# Designing a minibinder for an Artemisia annua GRF-type protein

The target is a GRF-type domain-containing protein from Artemisia annua.

Target sequence: MANLCWCGQLATCRTSWTMNNPGRRFLGCPNYLDPTTNCNYFMWVDVELPNQWYQRRMYQLHVNLRDAQNELRNAQAELVQVQVSIGLCRFM

Starting binder: MSDNNKEELLGEARQQLSKLEEFVQELFKEFLDLMREFYKQPKDSKSPERLERIFKEEFNDLEEDAKEFREELKS

Here is the predicted structure of the unmutated complex.
């Protein structure tokens, strides 16, 4: 089982969340974020999802869940910021 | 900011959290439906179990964060 990129580095196993391959793992170049060193190695590990209906629903679930997580995170940050400001005013 | 403004902000945040919790509950129902259909597929290596684990972890993390936020919103 070869886990090396074309560039000789260990390939990384990452999960795709694109509309056509949601939740599907692949091996890719560890330098994929740097186009000057990225060797463009790419190999699917998981088989394709059963059909486009599952692909679309799985993708939409991922997107909606990510958006919910972000909304919650933002609301928490805003409340903490306001509470800190109120607390500082009371202690001064 | 006055104590009255603090209570108004907490009330608005509680409403926002309640709407988010309802939305997440609908997503969880959709997740269960998808997994039920996915497990009906002919056997292949790892695909349904791994995806189920990934989503369960994400739902659990979100539920824990929402619970913590709910506790922060109690005066």
């Amino acid at each position: 089982m070869a886990n090396l990129c074309w560039c000789g580095q260990l390939a990384t196993c990452r999960t795709s969340w694109t509309m056509n391959n949601p939740g599907r793992r692949f091996l890719g170049c560890p330098n994929y974020l740097d186009p000057t060193t990225n060797c463009n190695y790419f190999m699917w590990v998981d088989v394709e999802l059963p059909n486009q209906w599952y692909q679309r629903r799985m993708y939409q679930l991922h997107v909606n869940l990510r958006d919910a997580q972000n909304e919650l995170r933002n609301a928490q940050a805003e409340l903490v910021q306001v509470q800190v400001s109120i607390g500082l005013c009371r202690f001064m | 900011m006055s104590d009255n403004n603090k209570e108004e902000l907490l009330g608005e945040a509680r409403q926002q959290l309640s709407k988010l919790e309802e939305f997440v509950q609908e997503l969880f129902k959709e997740f269960l439906d998808l997994m039920r259909e996915f497990y009906k597929q002919p056997k292949d290596s790892k695909s349904p179990e791994r995806l189920e684990r990934i989503f369960k972890e994400e739902f659990n993390d979100l539920e824990e964060d929402a619970k913590e936020f709910r506790e922060e919103l109690k005066s």

All structures and outcomes here come from computation, and none has been tested by experiment.

## Along the target's long helix

The first candidate makes three replacements in the binder: Leu20Ile, Ile54Leu and Glu58Arg. The original side chains rest against the target's Ala68 and Leu72, Trp17, and Leu65, respectively. It scores below the starting design, which remains the incumbent. The binder docks differently, with Ile20 keeping only target Leu72 and the other two losing steady contact.

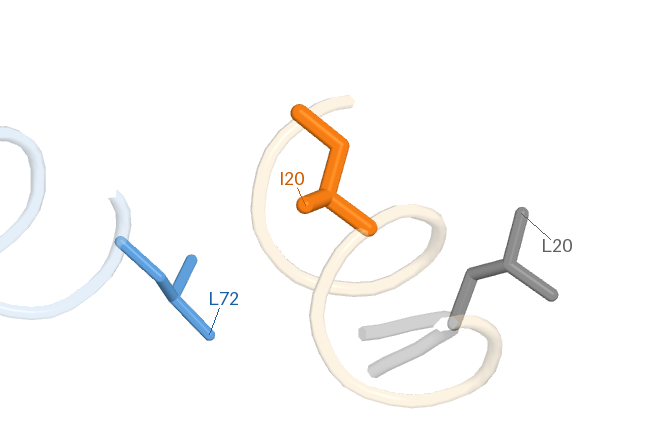
Leu20Ile near target Leu72, with the old binder overlaid on the new pose, the old side chain gray, the new one orange and target residues blue. Each close-up shows one of several predicted models, with close polar atoms joined by dashes; the text counts only contacts that most of the models share.

Next come Phe59Tyr, Phe69Leu and Glu72Ser. Phe59 touches target Leu65, Phe69 covers target Leu72, Ala75, Gln76 and Leu79, and Glu72 grazes target Gln83. This candidate ranks lower. In its altered pose, Tyr59 just reaches target Leu61 and the other two have no stable partner. Losing both phenylalanine contacts may be the cost.

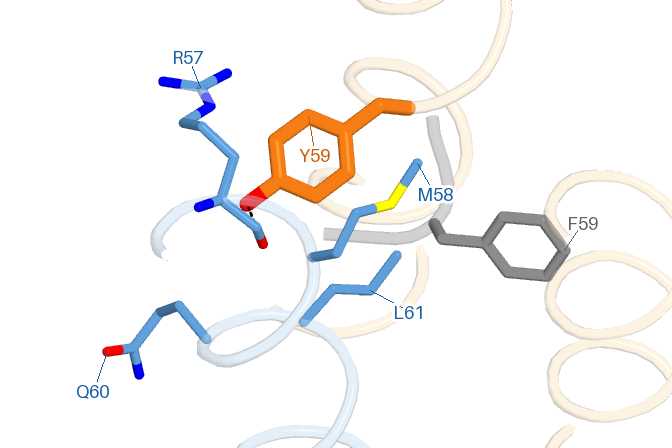
Phe59Tyr near target Arg57, Met58 and Leu61, with the old binder overlaid.

Leu20Val, Ile54Ser and Glu58Lys revisit the positions facing the target's Ala68 and Leu72, Trp17, and Leu65. The result scores far below the incumbent, and no reliable pose emerges. Shrinking two hydrophobic side chains together plausibly leaves too little to bury.

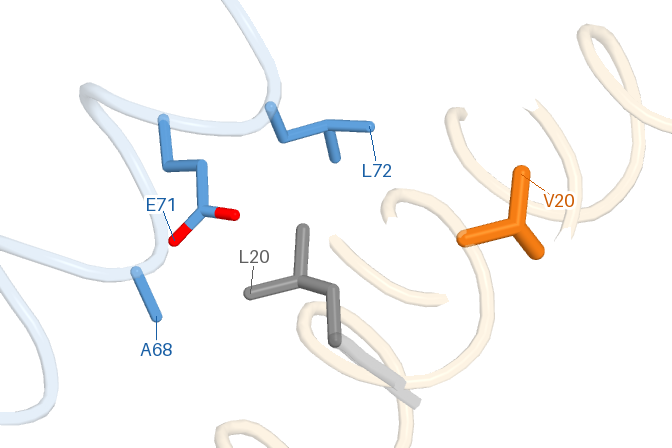
Leu20Val placed on the earlier pose, beside target Ala68, Glu71 and Leu72.

Another candidate combines Leu34Ile, Phe59Leu and Lys67Asp. Leu34 sits among target Trp53, Tyr54, Arg57 and Met58, Phe59 meets target Leu65, and Lys67 has no steady partner. It ranks lower. The binder repositions, taking Ile34 off the target and Leu59 over to target Arg57 and Leu61, so no single cause stands out.

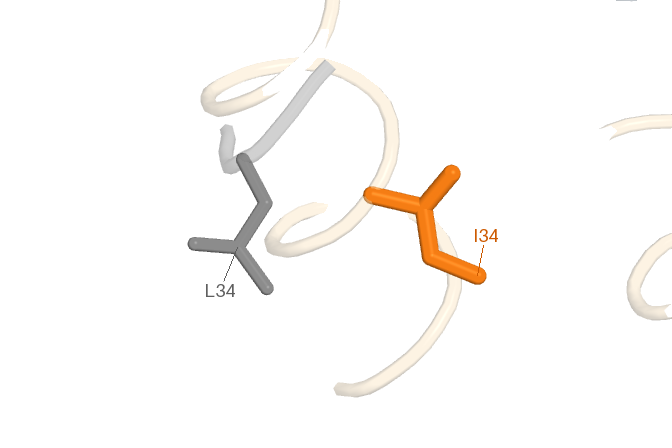
Leu34Ile with the old binder overlaid, and no target residue near enough to draw.

## The helix and the neighboring strands

Ala13Leu, Arg50His and Leu62Val follow. Ala13 makes no lasting contact, and Leu62 touches target Ala68 and Gln69. Arg50 hydrogen-bonds to the target's Gly23 backbone and forms a salt bridge with its Asp46, but lies near its positively charged Arg25. This candidate scores above the incumbent and takes its place. Leu13 now reaches target Ala75 and Leu79, while Val62 meets target Leu65 and Gln69. His50 gives up the salt bridge, keeps the Gly23 bond and adds one to Arg25. Extra hydrophobic burial and relief of charge repulsion could both contribute.

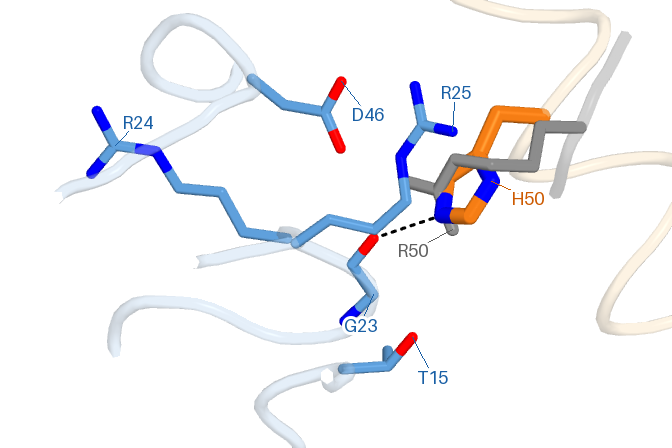
Arg50His beside target Gly23, Arg25 and Asp46.

Leu13Tyr alters that new contact with target Ala75 and Leu79. With it come Glu37Met, where the glutamate lies against target Tyr54 with a backbone hydrogen bond, and Glu68Asn, at a residue skimming target Gln76. The candidate ranks far lower and has no dependable pose. Tyrosine may be too bulky at 13, though it is not tested alone.

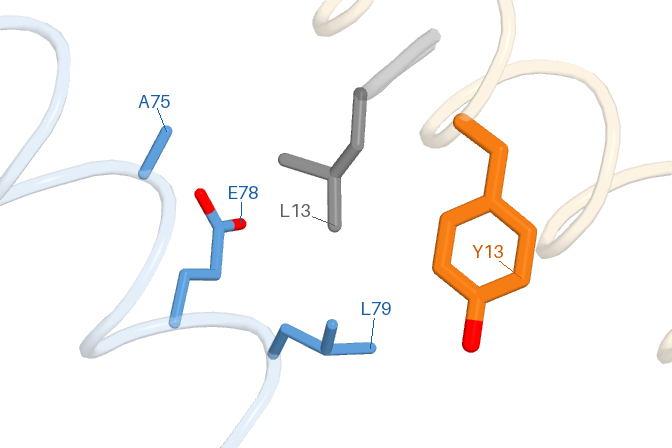
Leu13Tyr placed on the earlier pose, beside target Ala75, Glu78 and Leu79.

## The loop before the helix and the helix face

Now Phe38Tyr joins Glu58Arg and Ala66Ile. Phe38 nestles against target Leu49, Pro50 and Tyr54, Glu58 hydrogen-bonds to target His62, and Ala66 touches target Leu72. The trio scores below the incumbent. In a different pose, Tyr38 leaves the loop for target Tyr54 and Met58, Arg58 loses contact, and Ile66 meets target Glu71 and Leu72. The added hydroxyl may suit this nonpolar corner poorly.

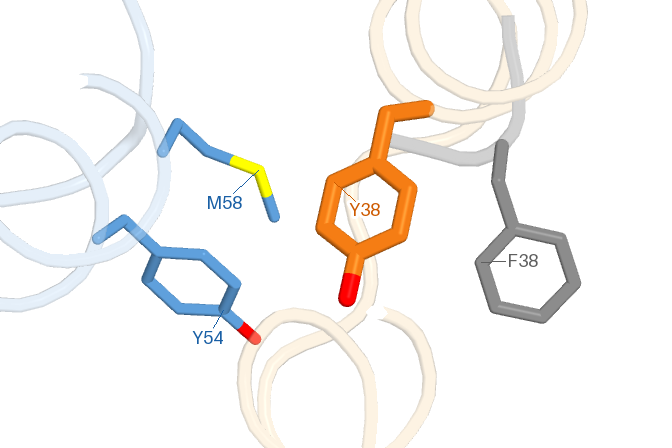
Phe38Tyr near target Tyr54 and Met58, with the old binder overlaid.

Leu10Ile, Glu30Tyr and Leu51Val change residues that, respectively, brush target Leu79, form a salt bridge with target Arg57 and lie on target Gly23. They rank far lower. With no trustworthy pose to inspect, removal of the charge pair is only one possible reason.

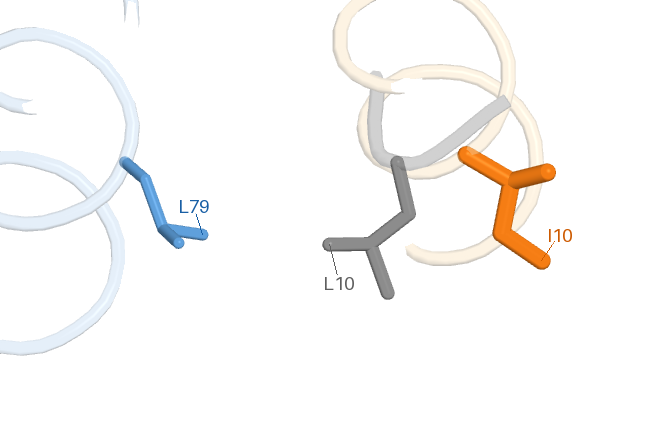
Leu10Ile placed on the earlier pose, beside target Leu79.

Three acidic residues change in Glu58Arg, Asp65Ser and Glu72Asp. Glu58 bonds to target His62, Asp65 bonds to target Gln69 and pairs with target Arg73, and Glu72 lightly touches target Gln76, Leu79 and Gln83. This candidate scores far below the incumbent. The binder settles elsewhere with all three disengaged, perhaps because serine cannot supply Asp65's charge.

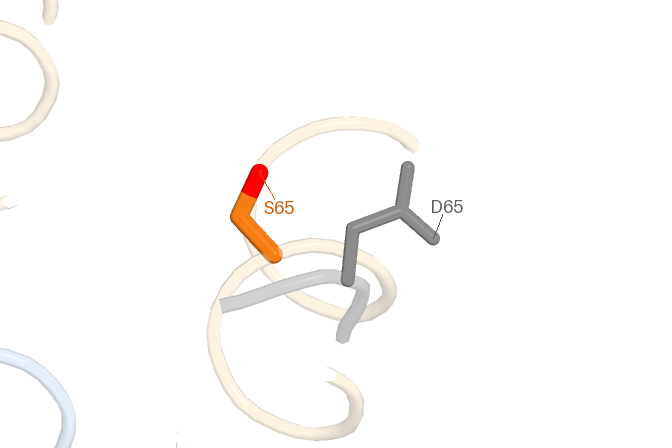
Asp65Ser with the old binder overlaid, and no target residue near enough to draw.

Glu30Lys reverses the charge facing target Arg57. It accompanies Phe38Tyr, at target Leu49, Pro50 and Tyr54, and Phe69Leu, at target Ala75, Gln76 and Leu79. The combination ranks far lower. The pose changes: Lys30 loses contact, Tyr38 trades target Tyr54 for Met58, and Leu69 only skims target Ala68 and Leu72. Repulsion between lysine and arginine is a likely contributor.

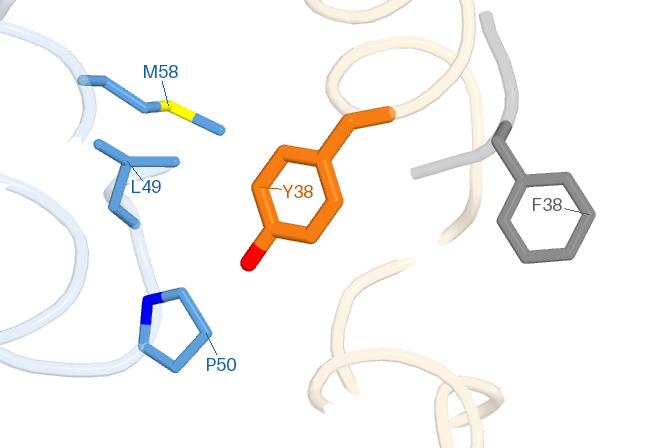
Phe38Tyr near target Leu49, Pro50 and Met58, with the old binder overlaid.

## Around Trp17 and along the helix

Glu37Lys, Ile54Leu and Phe55Leu come next. Glu37 contacts target Tyr54, Ile54 rests on target Trp17, and Phe55 spans target Trp17, Met58, Leu61 and His62. The candidate scores far below the incumbent. The binder slides, leaving Lys37 and Leu55 without steady partners and Leu54 on target Thr15. Leucine may be too small to bridge the surfaces that Phe55 joins.

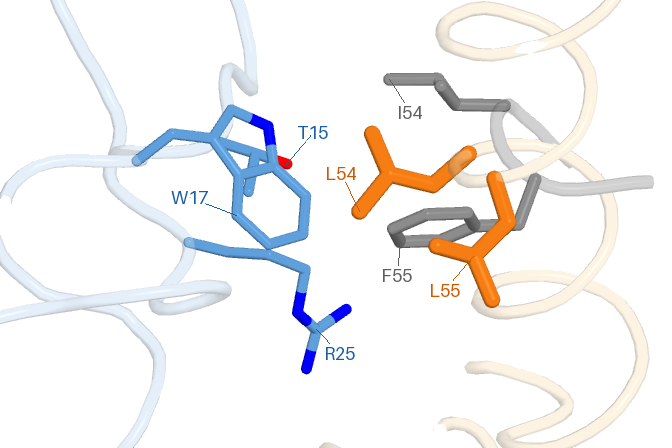
Phe55Leu and Ile54Leu near target Thr15, Trp17 and Arg25, with the old binder overlaid.

Leu20Thr changes the contact with target Ala68, Glu71 and Leu72. Alongside are Phe69Leu, facing target Ala75, Gln76 and Leu79, and Glu72Asp, at the fringe near target Gln76. This candidate ranks about level, so the incumbent stays. Thr20 hydrogen-bonds to target Glu71 and Asp72 to target Gln76, while Leu69 lets go of target Leu79. New polar contacts may offset the lost packing.

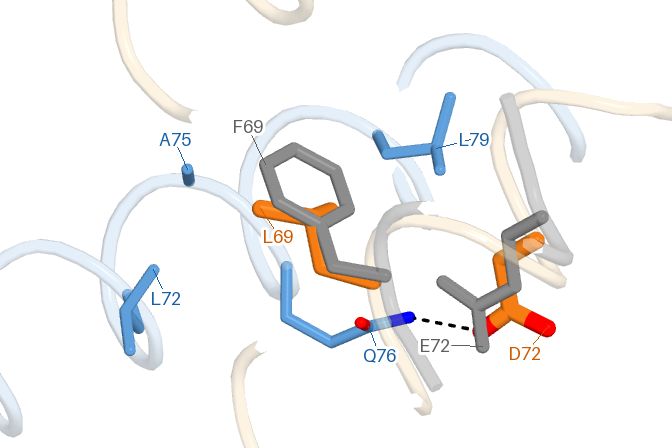
Phe69Leu and Glu72Asp beside target Leu72, Ala75, Gln76 and Leu79.

Met1Phe, Leu27Phe and Glu58Tyr each introduce a ring. Met1 touches target Val82, Leu27 fits against target Leu61, Asn64 and Leu65, and Glu58 bonds to target His62. The result ranks far lower, without a convincing pose. Crowding at the central position 27 is one possible explanation.

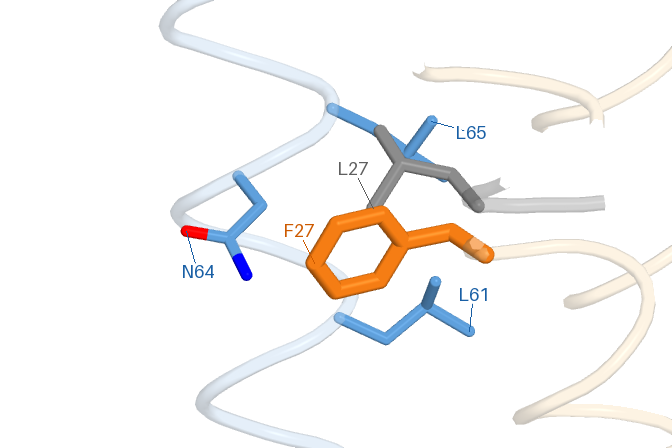
Leu27Phe beside target Leu61, Asn64 and Leu65.

## Val47, His62 and Gln76 on the target

Ser47Leu is combined with Glu58Arg and Glu72Asp. Ser47 scarcely reaches target Val47, Glu58 bonds to target His62, and Glu72 grazes target Gln76, Leu79 and Gln83. The candidate scores above the incumbent, and all three replacements carry forward. Leu47 packs against target Asp46, Val47 and Leu49. Arg58 hydrogen-bonds to both backbone and side chain of target His62 and lies along target Leu65. Asp72 bonds to target Gln76, although His50 loses its bond to target Arg25. The same Arg58 and Asp72 fared badly alongside Asp65Ser, so their value seems to depend on the surrounding contacts.

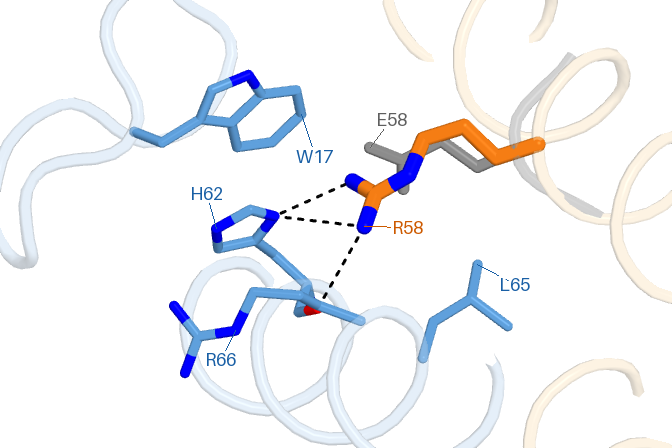
Glu58Arg beside target Trp17, His62, Leu65 and Arg66.

## Both ends of the target helix

Phe31Leu, Phe38Tyr and Phe69Leu replace three phenylalanines. Phe31 touches target Leu61, Phe38 meets target Leu49, Pro50 and Tyr54, and Phe69 covers the target from Leu72 to Leu79. This candidate ranks far lower. In a new pose, Leu31 moves to target Trp17 and His62, Tyr38 bonds to the target's Asn51 backbone, and Leu69 detaches. Together, the original rings probably help hold the binder in register.

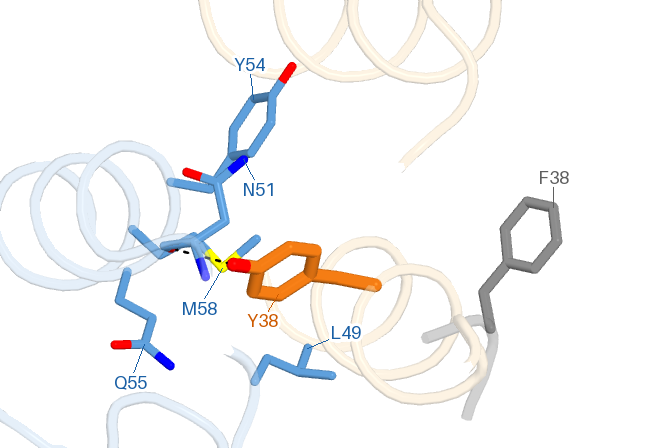
Phe38Tyr near target Leu49, Asn51 and Tyr54, with the old binder overlaid.

Lys6Pro, Leu34Ile and Ile54Leu alter residues touching, respectively, the target's Ile86, its Trp53, Arg57 and Met58, and its Trp17. The candidate ranks higher and becomes the incumbent. Each keeps its partners, except that Ile34 releases target Trp53, which binder Glu37 picks up. Binder Gln41 bonds to target Tyr54, and binder Leu13 reaches target Glu78. These small shifts do not clearly explain the gain, and both Ile34 and Leu54 have appeared in lower-ranking candidates.

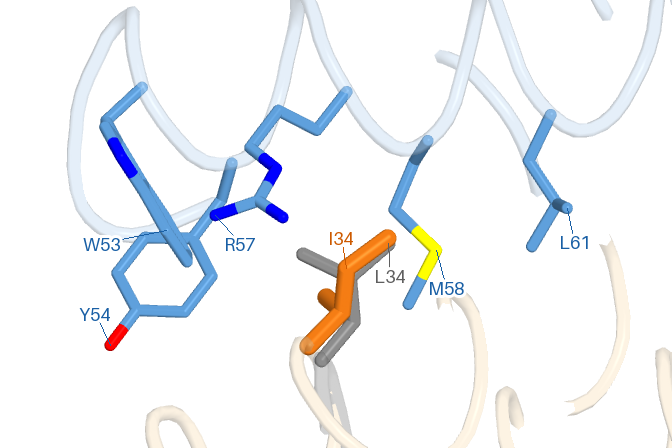
Leu34Ile beside target Trp53, Tyr54, Arg57 and Met58.

## The middle of the helix

Phe55Met, Arg58Tyr and Leu73Tyr follow. Phe55 spans target Trp17, Met58, Leu61 and His62, Arg58 bonds to target His62, and Leu73 touches target Leu79. They score far below the incumbent. Tyr73 keeps its partner, but Met55 retains only target Trp17 and Leu61, and Tyr58 packs without hydrogen-bonding. His50 also loses its bond to target Gly23. Reduced central packing and missing hydrogen bonds probably add up.

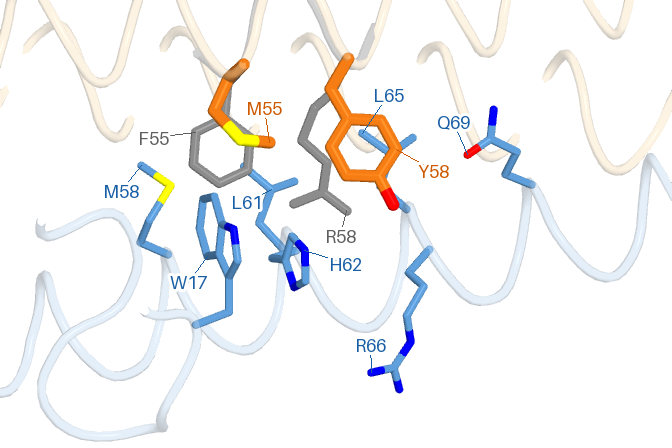
Arg58Tyr and Phe55Met beside target Trp17, Met58, Leu61, His62 and Leu65.

Ser45Asn, Val62Ile and Asp72Asn change residues that contact the target's Val47, its Leu65 and Gln69, and its Gln76. The candidate scores roughly even with the incumbent, which is kept. Asn45 and Ile62 preserve their contacts. Asn72 loses the hydrogen bond, while binder Phe55 gains target Leu65, perhaps in compensation.

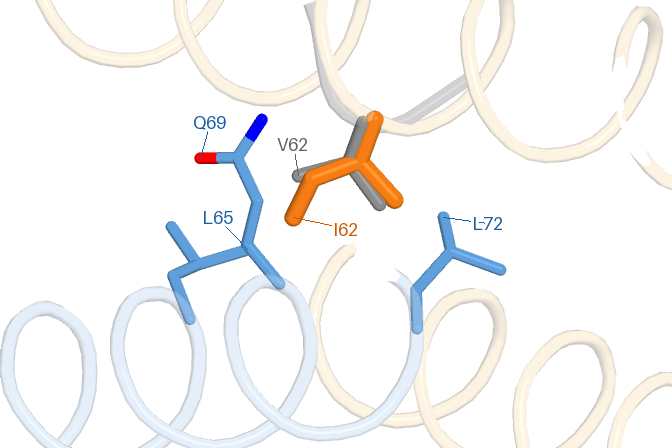
Val62Ile beside target Leu65, Gln69 and Leu72.

## What this target wants

The best design ranks far higher than the start and has a confidently predicted interface. It carries Lys6Pro, Ala13Leu, Leu34Ile, Ser47Leu, Arg50His, Ile54Leu, Glu58Arg, Leu62Val and Glu72Asp.

Final binder: MSDNNPEELLGELRQQLSKLEEFVQELFKEFLDIMREFYKQPKDSKLPEHLERLFKERFNDVEEDAKEFREDLKS

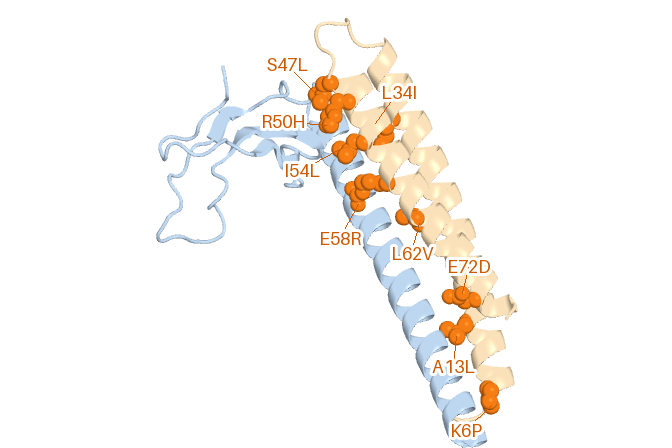
The final complex, with the target pale blue, the binder pale orange and the changed side chains as orange spheres.

The predictions favor a hydrophobic stripe along the target's long helix, with aliphatic side chains at binder positions 13, 20, 27, 34 and 62, and phenylalanines at 31, 38, 55, 59 and 69. Leucines at 47 and 54 extend it to the target's Val47 loop and Trp17. Binder positions 20 and 69 show some tolerance, accepting threonine and leucine in one combination.

At the edges, the predictions favor complementary polar groups: binder Glu30 and Asp65 opposite target Arg57 and Arg73, binder His50 by target Gly23 and Arg25, and binder Arg58 at target His62.

They disfavor candidates that remove those acidic partners, replace binder Phe38 or Phe55, or put rings at binder positions 13, 27 or 58. Because every replacement came with others, these preferences describe combinations more securely than single residues.